# Reading a nanobody interface, one swap at a time

The surface this nanobody covers runs from a helix across neighbouring beta strands to a loop. It is rich in arginine and lysine, with aromatic and aliphatic side chains among the charges. It belongs to a DUF3024 domain-containing protein from unclassified Elusimicrobiota.

Target sequence: MNALDRVQVAKTVRTFLDTKRPVDPAIRVKLDFAFRFHRQSVELLEIRPKFNKPGKTDHAFAKATFVKAQAIWKVYWMRGNLKWHPYQLAKVRSLNAFLKLVGEDKHHCFFG

Starting nanobody: QVQLVESGGGLVQAGGSLRLSCAASGRDFSDYAMGWFRQAPGKEREFVAAINWDGSSTYYADSVKGRFTISRDNAKNTVYLQMNSLKPEDTAVYYCAAHSIDSVYSDSDIYKYWGQGTQVTVSS

Computed backbone of the complex, before any changes:
């Protein structure tokens, strides 16, 4: 059985990111949040304008990878060297537990 | 990676209709949000319409709302643009584009993969 339900994962992540997105559209054009799927992973993204030119850029700052054999999510953060690094408590049993770690950001890895 | 090929362009009289298709090849088409952009001679490329990977959200440029409809068929790896009530101002090369973010965007820089374009000409 495929444990990754993309529709349900997307609903859960959208709900979380809606709590983080600026409400004011004028602020949202300067900083927004999104996600993407990549294989068995969900990557959380910041969306920002490019510096001093038109257009936008995305920056992935958190990732959870589903490991089917263990029914767990491995948690990673993006360091300044642009590589994924395991989070301190790097395994969680649910997508919501991953999102809670990101939202709490106790080790200042995700938001700075 | 995904590769995109547009079709369905041509010459049509004002008030007429065309349906553009964008066939995708490569892996995981159902992971991609899709957009249509257009570029008239001497003008910058402009956003037309976008649809999310699951079809849950669509977004349209004001100039095409009510006349154009974007849709997708993930079983056929294809996105469509139904263009009704065409005007000479709709004359352009139409491009299909894709990105992997779970949202619809009008910003062309978000889109990582682009087709080669199909010409639409609307005569008066």
């Amino acid at each position: 059985m495929n444990a990754l339900d993309r529709v349900q994962v997307a609903k859960t992540v959208r709900t979380f990111l809606d709590t983080k997105r600026p409400v004011d559209p004028a602020i949202r054009v300067k900083l927004d949040f999104a996600f993407r799927f990549h294989r068995q992973s969900v990557e959380l993204l910041e969306i920002r304008p490019k510096f001093n030119k038109p257009g936008k850029t995305d920056h992935a700052f958190a990732k959870a990878t589903f490991v089917k054999a263990q029914a767990i999510w491995k948690v990673y953060w993006m360091r300044g060297n642009l590589k994924w690094h395991p989070y301190q408590l790097a395994k969680v049993r649910s997508l919501n537990a991953f999102l809670k770690l990101v939202g709490e950001d106790k080790h200042h890895c995700f938001f700075g | 990676q995904v590769q995109l090929v547009e079709s369905g362009g041509g010459l049509v009289q004002a008030g007429g209709s065309l349906r553009l298709s964008c066939a995708a090849s490569g892996r995981d088409f159902s992971d991609y949000a899709m957009g249509w952009f257009r570029q008239a001679p001497g003008k910058e490329r402009e956003f037309v319409a976008a649809i999310n990977w699951d079809g849950s959200s669509t977004y349209y440029a004001d100039s095409v709302k009510g006349r154009f409809t974007i849709s997708r068929d993930n079983a056929k790896n294809t996105v469509y643009l139904q263009m009704n009530s065409l005007k000479p101002e709709d004359t352009a090369v139409y491009y299909c584009a894709a990105h992997s973010i779970d949202s619809v965007y009008s910003d062309s820089d978000i889109y990582k993969y682009w087709g080669q374009g199909t010409q639409v000409t609307v005569s008066s």

Every structure and binding outcome here is a prediction, with no laboratory measurement behind it. Each mutant carries one swap in the binder and is compared with the template, meaning the best design so far. Residues are numbered sequentially along each chain rather than by an antibody scheme, and CDR1, CDR2 and CDR3 are the nanobody's binding loops.

## 1. What does tryptophan 53 to phenylalanine do?

Trp53, in CDR2, rests against the target's Arg6, Val7 and Phe37.

Result: Predicted binding is much stronger, and this mutant becomes the template. Phe53 sits against target Phe35 and Phe37, suggesting that the smaller ring fits this aromatic patch better. Nearby, binder Asp28 gains a salt bridge to target Arg6, and binder Asp31 settles against that arginine and Phe37. Binder Asp107 loses its hold on target Lys56.

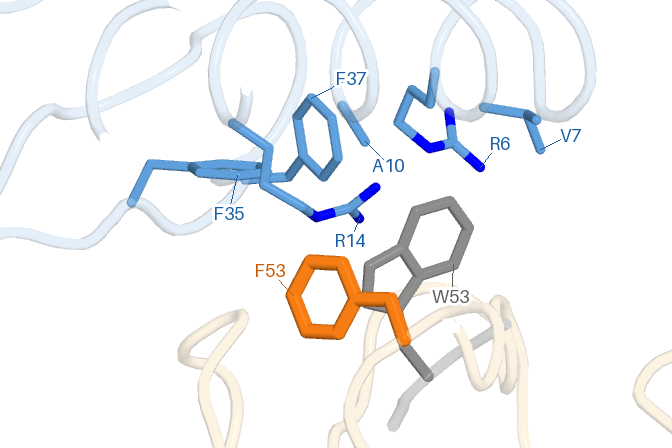
Tryptophan 53 (gray) to phenylalanine (orange), with target residues including Arg6, Val7, Phe35 and Phe37 in blue. Dashes in these pictures mark polar contacts in a single prediction; the text counts only contacts that most of the models share.

## 2. How does aspartate 54 to glutamate fare?

Asp54, also in CDR2, forms a salt bridge with target Arg14. Glutamate carries the same charge one carbon farther out.

Result: The swap is expected to hurt. Glu54 keeps the bridge and reaches target Lys11, while binder Asp28 loses its bridge to target Arg6. The longer acid may need a less comfortable pose to meet the same partner.

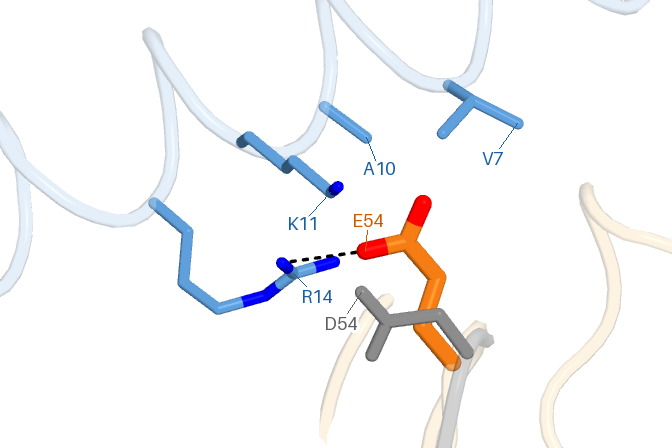
Aspartate 54 to glutamate, beside target Val7, Ala10, Lys11 and Arg14.

## 3. What happens with asparagine 52 to tryptophan?

Asn52 in CDR2 only grazes target Arg14.

Result: Predicted binding is far weaker. The mutant cannot be placed reliably on the target, so its contacts are unknown. One possibility is that the bulky indole has no room beside the binder's Phe53 and Asp54.

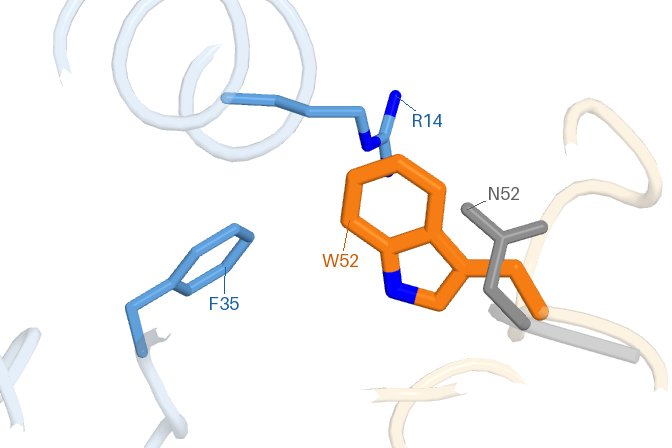
Asparagine 52 to tryptophan, with the mutant laid onto the template's pose near target Arg14 and Phe35.

## 4. What comes of aspartate 54 to serine?

This swap replaces the CDR2 acid that pairs with target Arg14 with a small, neutral side chain.

Result: It is expected to hurt badly. Ser54 hardly reaches the arginine, and binder Asp31 no longer lies snugly against target Arg6. Taken with the glutamate mutant, this suggests that position 54 needs both a negative charge and aspartate's length.

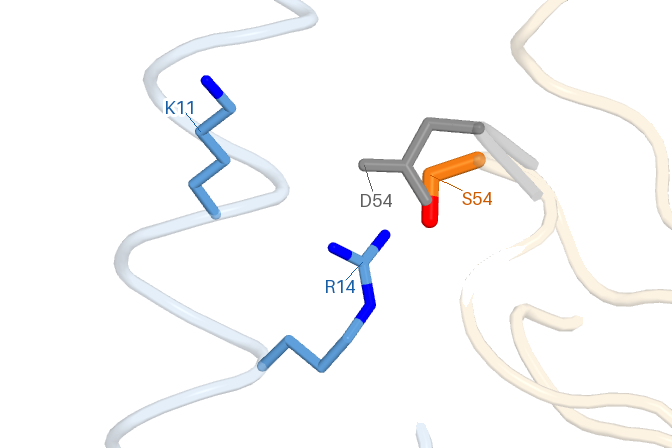
Aspartate 54 to serine, with target Lys11 and Arg14.

## 5. What does aspartate 109 to tyrosine change?

Asp109 in CDR3 makes a salt bridge with Lys50 in the target's loop.

Result: Predicted binding is weaker. Tyr109 leans on target Pro54, and binder Asp31 loses its packing against target Arg6. In this template, the ring's new contact apparently does not repay those losses of charge pairing and fit.

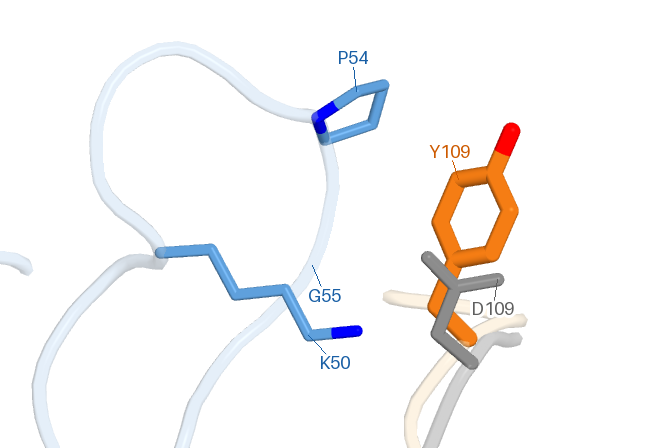
Aspartate 109 to tyrosine, near target Lys50, Pro54 and Gly55.

## 6. How about serine 56 to tyrosine?

The binder's Ser56, in CDR2, makes only glancing contact with target Arg14.

Result: Tyrosine is expected to hurt. Its ring does lie against the arginine, and binder Phe53 picks up target Arg36. However, target Arg6 loses its bridge to binder Asp28 and its packing with binder Asp31. Making room for the ring may shift the rest of the interface.

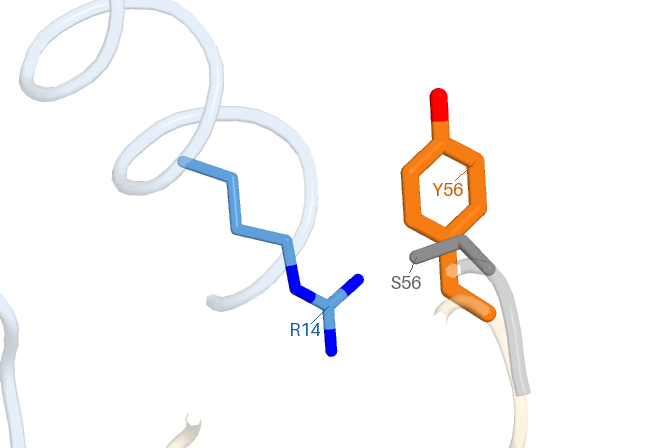
Serine 56 to tyrosine, beside target Arg14.

## 7. What follows from alanine 33 to threonine?

Ala33 in CDR1 has no consistent contact with the target.

Result: The swap is expected to help, and Thr33 joins Phe53 in the template. Threonine makes no lasting target contact either, but binder Asp107 regains its packing and salt bridge with target Lys56, while binder Asp31 loses packing against target Arg6. Any benefit is probably indirect, perhaps through the way CDR3 sits.

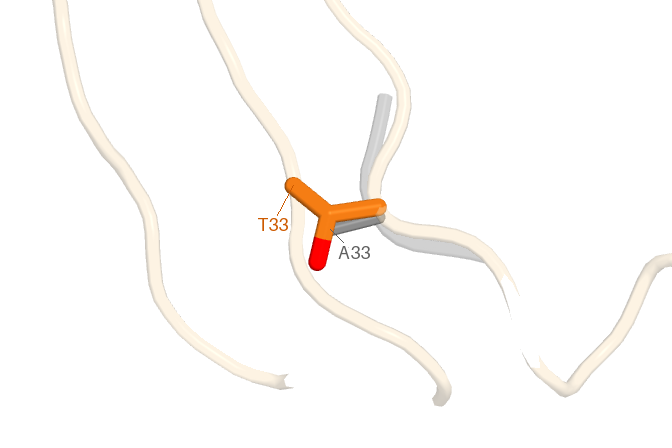
Alanine 33 to threonine, with no target residue close enough to draw.

## 8. What does serine 56 to aspartate do?

Binder Ser56 lies just within reach of target Arg14, and aspartate brings the opposite charge to that arginine.

Result: Predicted binding is weaker, even though Asp56 forms the salt bridge. Binder Asp107 also loses contact with target Gly55. The arginine already pairs with the binder's Asp54 and Asp102, so another acid may crowd like charges together for little return.

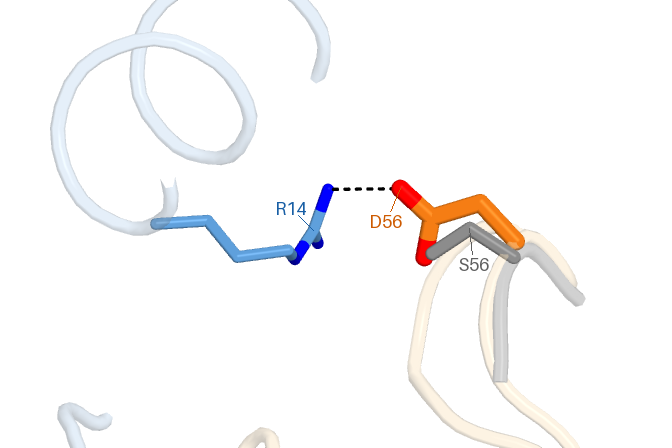
Serine 56 to aspartate, next to target Arg14.

## 9. How does serine 103 to leucine fare?

Ser103 in CDR3 brushes the target's Arg21, Asp32 and Ala34.

Result: Predicted binding is about the same, so the template keeps serine. Leu103 nestles against target Ala34, but binder Asp107 lets go of target Lys56. A small hydrophobic gain and a lost salt bridge may roughly cancel.

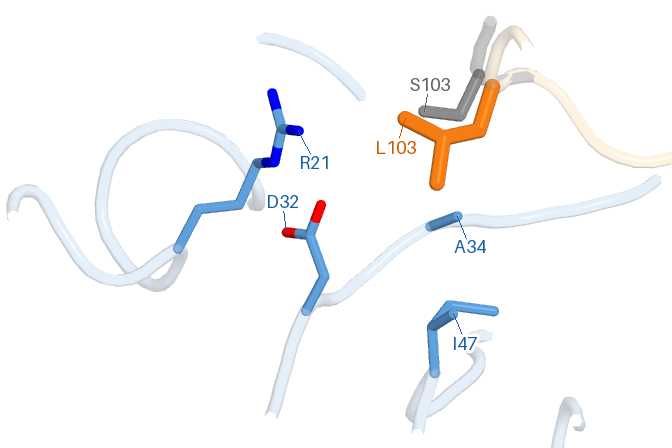
Serine 103 to leucine, among target Arg21, Asp32, Ala34 and Ile47.

## 10. What happens with tyrosine 105 to arginine?

Tyr105 in CDR3 hydrogen-bonds to target Asp32 and lies against target Ile47 and Lys56.

Result: Predicted binding is stronger, and Arg105 is carried into the template. It stays against target Lys56 and forms a salt bridge with target Asp58, while binder Asp107 loses its contacts with that lysine. The new charge pair is the likely gain: even a largely basic surface can offer an acid to a well-placed arginine.

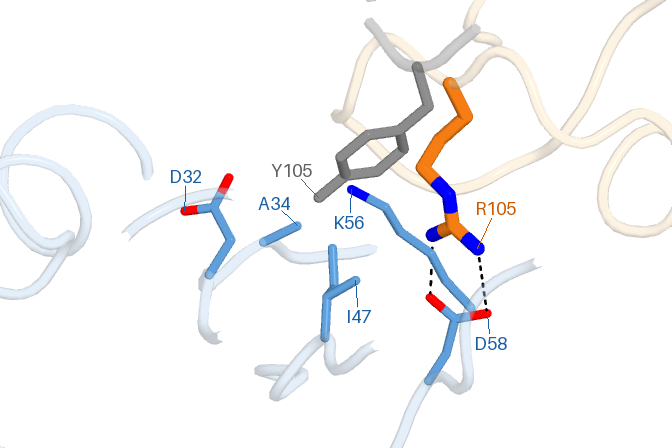
Tyrosine 105 to arginine, with target Asp32, Ile47, Lys56 and Asp58.

## 11. What comes of threonine 33 to alanine?

Thr33 has no regular partner on the target. This swap restores the original CDR1 residue, now with binder Arg105 present.

Result: Predicted binding is essentially unchanged, and Thr33 stays. Alanine also remains clear of the target. Threonine's earlier benefit may have depended on the bridge from binder Asp107 to target Lys56, which this template no longer has.

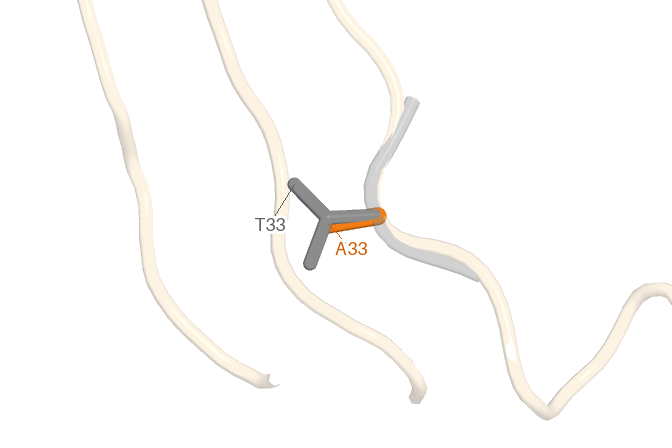
Threonine 33 to alanine, with no target residue near enough to show.

## 12. What does serine 100 to asparagine change?

Ser100 in CDR3 skims the target's Phe35, Arg36 and Phe37.

Result: The swap is expected to make little difference and is not kept. Asn100 touches the same residues just as lightly, so neither small polar side chain seems to contribute much.

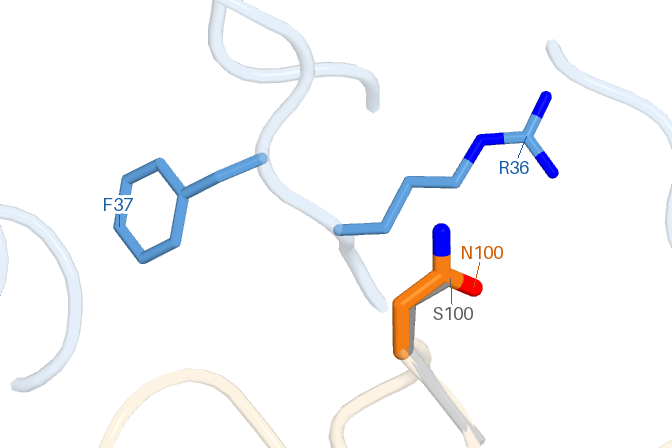
Serine 100 to asparagine, near target Arg36 and Phe37.

## 13. How about aspartate 28 to glutamine?

Asp28 in CDR1 lies against target Arg6 and forms a salt bridge with it.

Result: Predicted binding holds about level, and the template is unchanged. Gln28 scarcely meets the arginine. The bridge appears dispensable, perhaps because binder Asp31 pairs with the same residue.

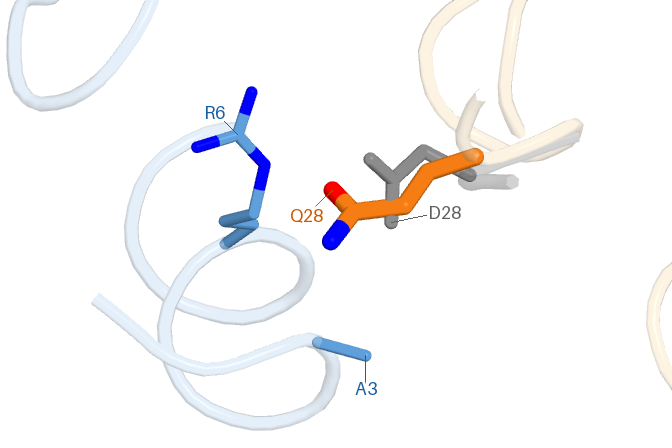
Aspartate 28 to glutamine, beside target Ala3 and Arg6.

## 14. What does aspartate 109 to tyrosine do in this template?

Binder Asp109 still pairs with target Lys50, but the template has acquired Thr33 and Arg105 since mutant 5.

Result: This time predicted binding is about the same, and Asp109 stays. Tyr109 now hydrogen-bonds to the backbone of target Lys56, which may make up for the lost bridge. The same swap can play out differently once other positions have changed.

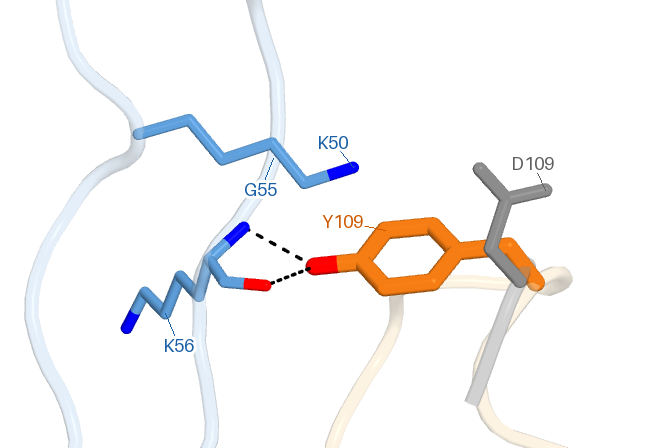
Aspartate 109 to tyrosine, with target Lys50, Gly55 and Lys56.

## 15. What follows from arginine 105 to aspartate?

Arg105 in CDR3 runs alongside target Lys56 and pairs with target Asp58. Aspartate is shorter and reverses the charge.

Result: Predicted binding is much weaker. Asp105 has no salt bridge and only faint contact with the lysine. It probably also repels target Asp58, which supports the idea that arginine's value lies in that pairing.

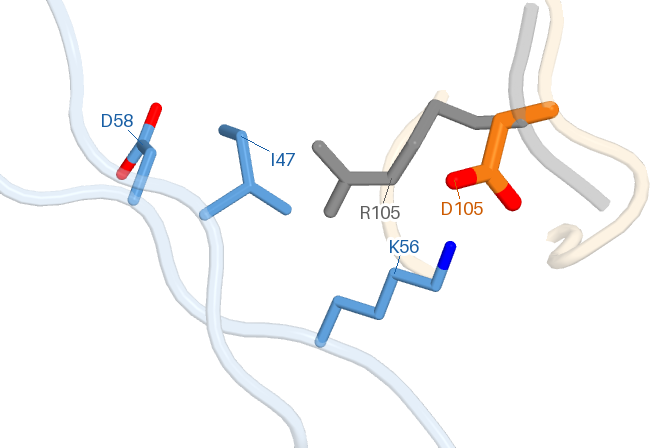
Arginine 105 to aspartate, near target Ile47, Lys56 and Asp58.

## 16. How does phenylalanine 53 to tryptophan fare?

Phe53 sits against target Phe35 and Phe37. This swap returns CDR2 to its starting sequence.

Result: The reversal is expected to hurt a great deal. Trp53 keeps target Phe37 but trades Phe35 for Arg6, Val7 and Ala10 on the target's helix. Binder Ser56 gains a hydrogen bond to target Arg14, and binder Asp28 loses its salt bridge. Since that bridge appears dispensable, ring fit is the likelier explanation both here and in mutant 1.

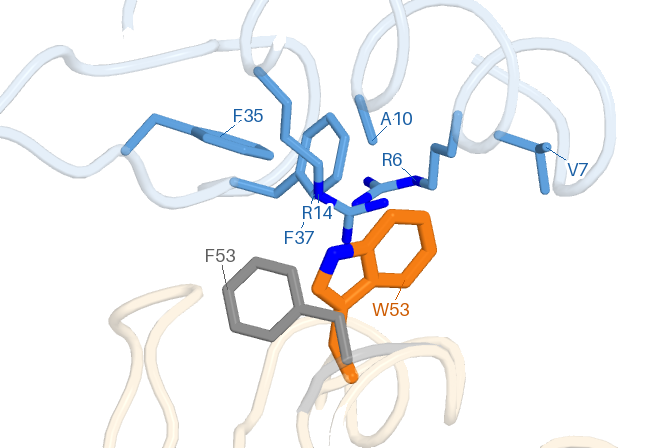
Phenylalanine 53 to tryptophan, with the old binder laid onto the new pose near target Arg6, Val7, Ala10, Phe35 and Phe37.

## 17. What happens with serine 56 to phenylalanine?

Binder Ser56 still touches target Arg14 only lightly. Phenylalanine offers tyrosine's ring without the hydroxyl.

Result: Predicted binding is weaker. Phe56 finds no stable partner on the target, and the contacts do not explain the loss. With tyrosine and aspartate also unfavorable, a small, neutral residue may simply suit this part of CDR2.

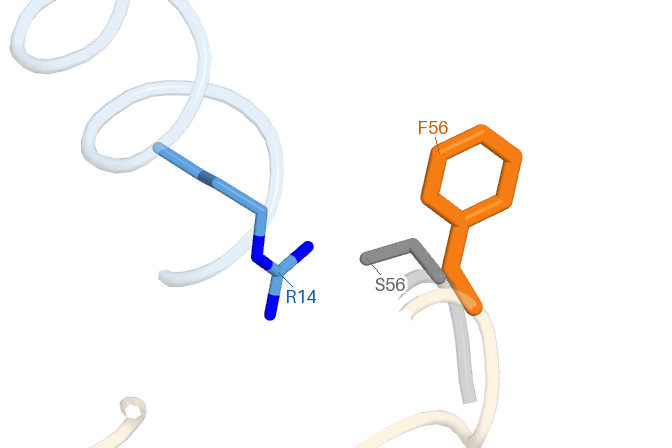
Serine 56 to phenylalanine, with target Arg14.

## 18. What comes of aspartate 28 to leucine?

Asp28 in CDR1 meets target Arg6 through both close contact and charge. Leucine is similarly branched but nonpolar.

Result: No real change in binding is predicted, and the template keeps aspartate. Leu28 still rests against the arginine without a salt bridge. As with glutamine, the charge at this position looks optional.

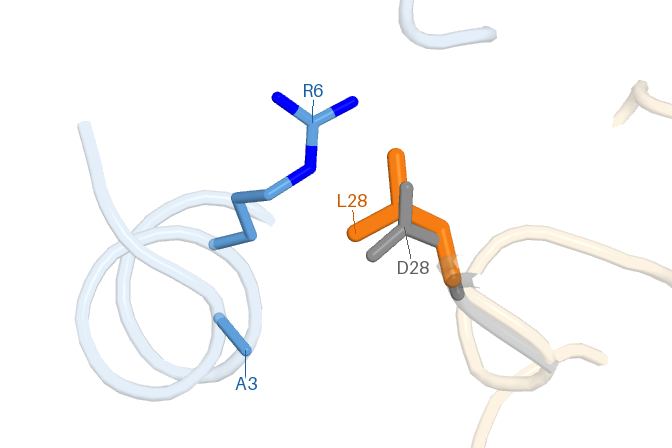
Aspartate 28 to leucine, next to target Ala3 and Arg6.

## 19. What does serine 103 to aspartate do?

In this template, Ser103 in CDR3 grazes target Ala34 and Ile47.

Result: The swap is expected to hurt. Asp103 makes the same faint contacts, while binder Arg105 loses its packing against target Lys56. An unpaired charge beside nonpolar residues is probably costly, which would fit with leucine being tolerated here.

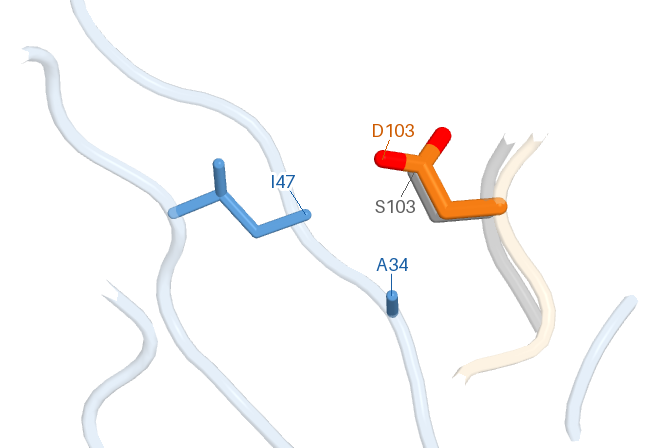
Serine 103 to aspartate, beside target Ala34 and Ile47.

## The final design

The best design overall is mutant 10, which combines tryptophan 53 to phenylalanine, alanine 33 to threonine and tyrosine 105 to arginine. Its predicted binding is much stronger than the starting nanobody's, and its interface is modelled with confidence.

Final sequence: QVQLVESGGGLVQAGGSLRLSCAASGRDFSDYTMGWFRQAPGKEREFVAAINFDGSSTYYADSVKGRFTISRDNAKNTVYLQMNSLKPEDTAVYYCAAHSIDSVRSDSDIYKYWGQGTQVTVSS

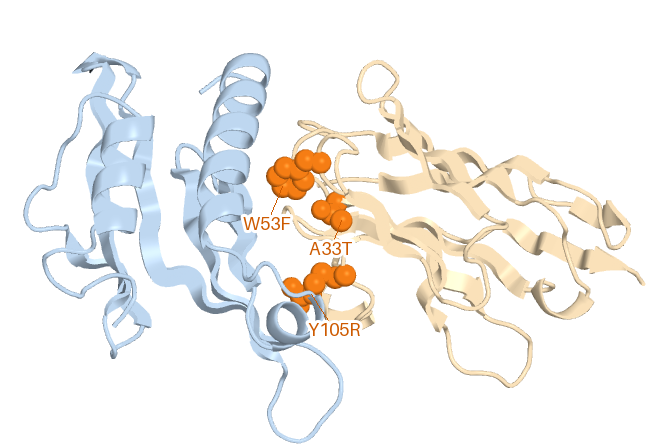
The whole final complex, with the target in pale blue, the binder in pale orange and the side chains that differ from the start as orange spheres.

## What this target wants from a binder

The predictions favor an aromatic contact flanked by well-placed charges. The clearest preferences in the binder are phenylalanine at 53, against target Phe35 and Phe37; aspartate at 54, paired with target Arg14; and arginine at 105, reaching target Asp58.

Other binder residues support the modelled interface but are never swapped, so their importance is inferred from structure alone. Asp31 pairs with target Arg6, and Ile101 lies against target Arg36, Leu45 and Asp58. Binder Asp102 bridges to target Arg14 and makes a backbone hydrogen bond with target Phe35.

The predictions are more relaxed at binder positions 28 and 100, and at 33 once Arg105 is present. At 109 they favor aspartate as the safer choice, since tyrosine matches it in only one of two templates.

They disfavor tryptophan at binder position 52 or 53, a longer acid or a serine at 54, rings or an acid at 56, and aspartate at 103 or 105. Although this surface is largely basic, extra negative charge is expected to hurt everywhere it is tried, and a new contact seems to pay only when it suits the rest of the interface.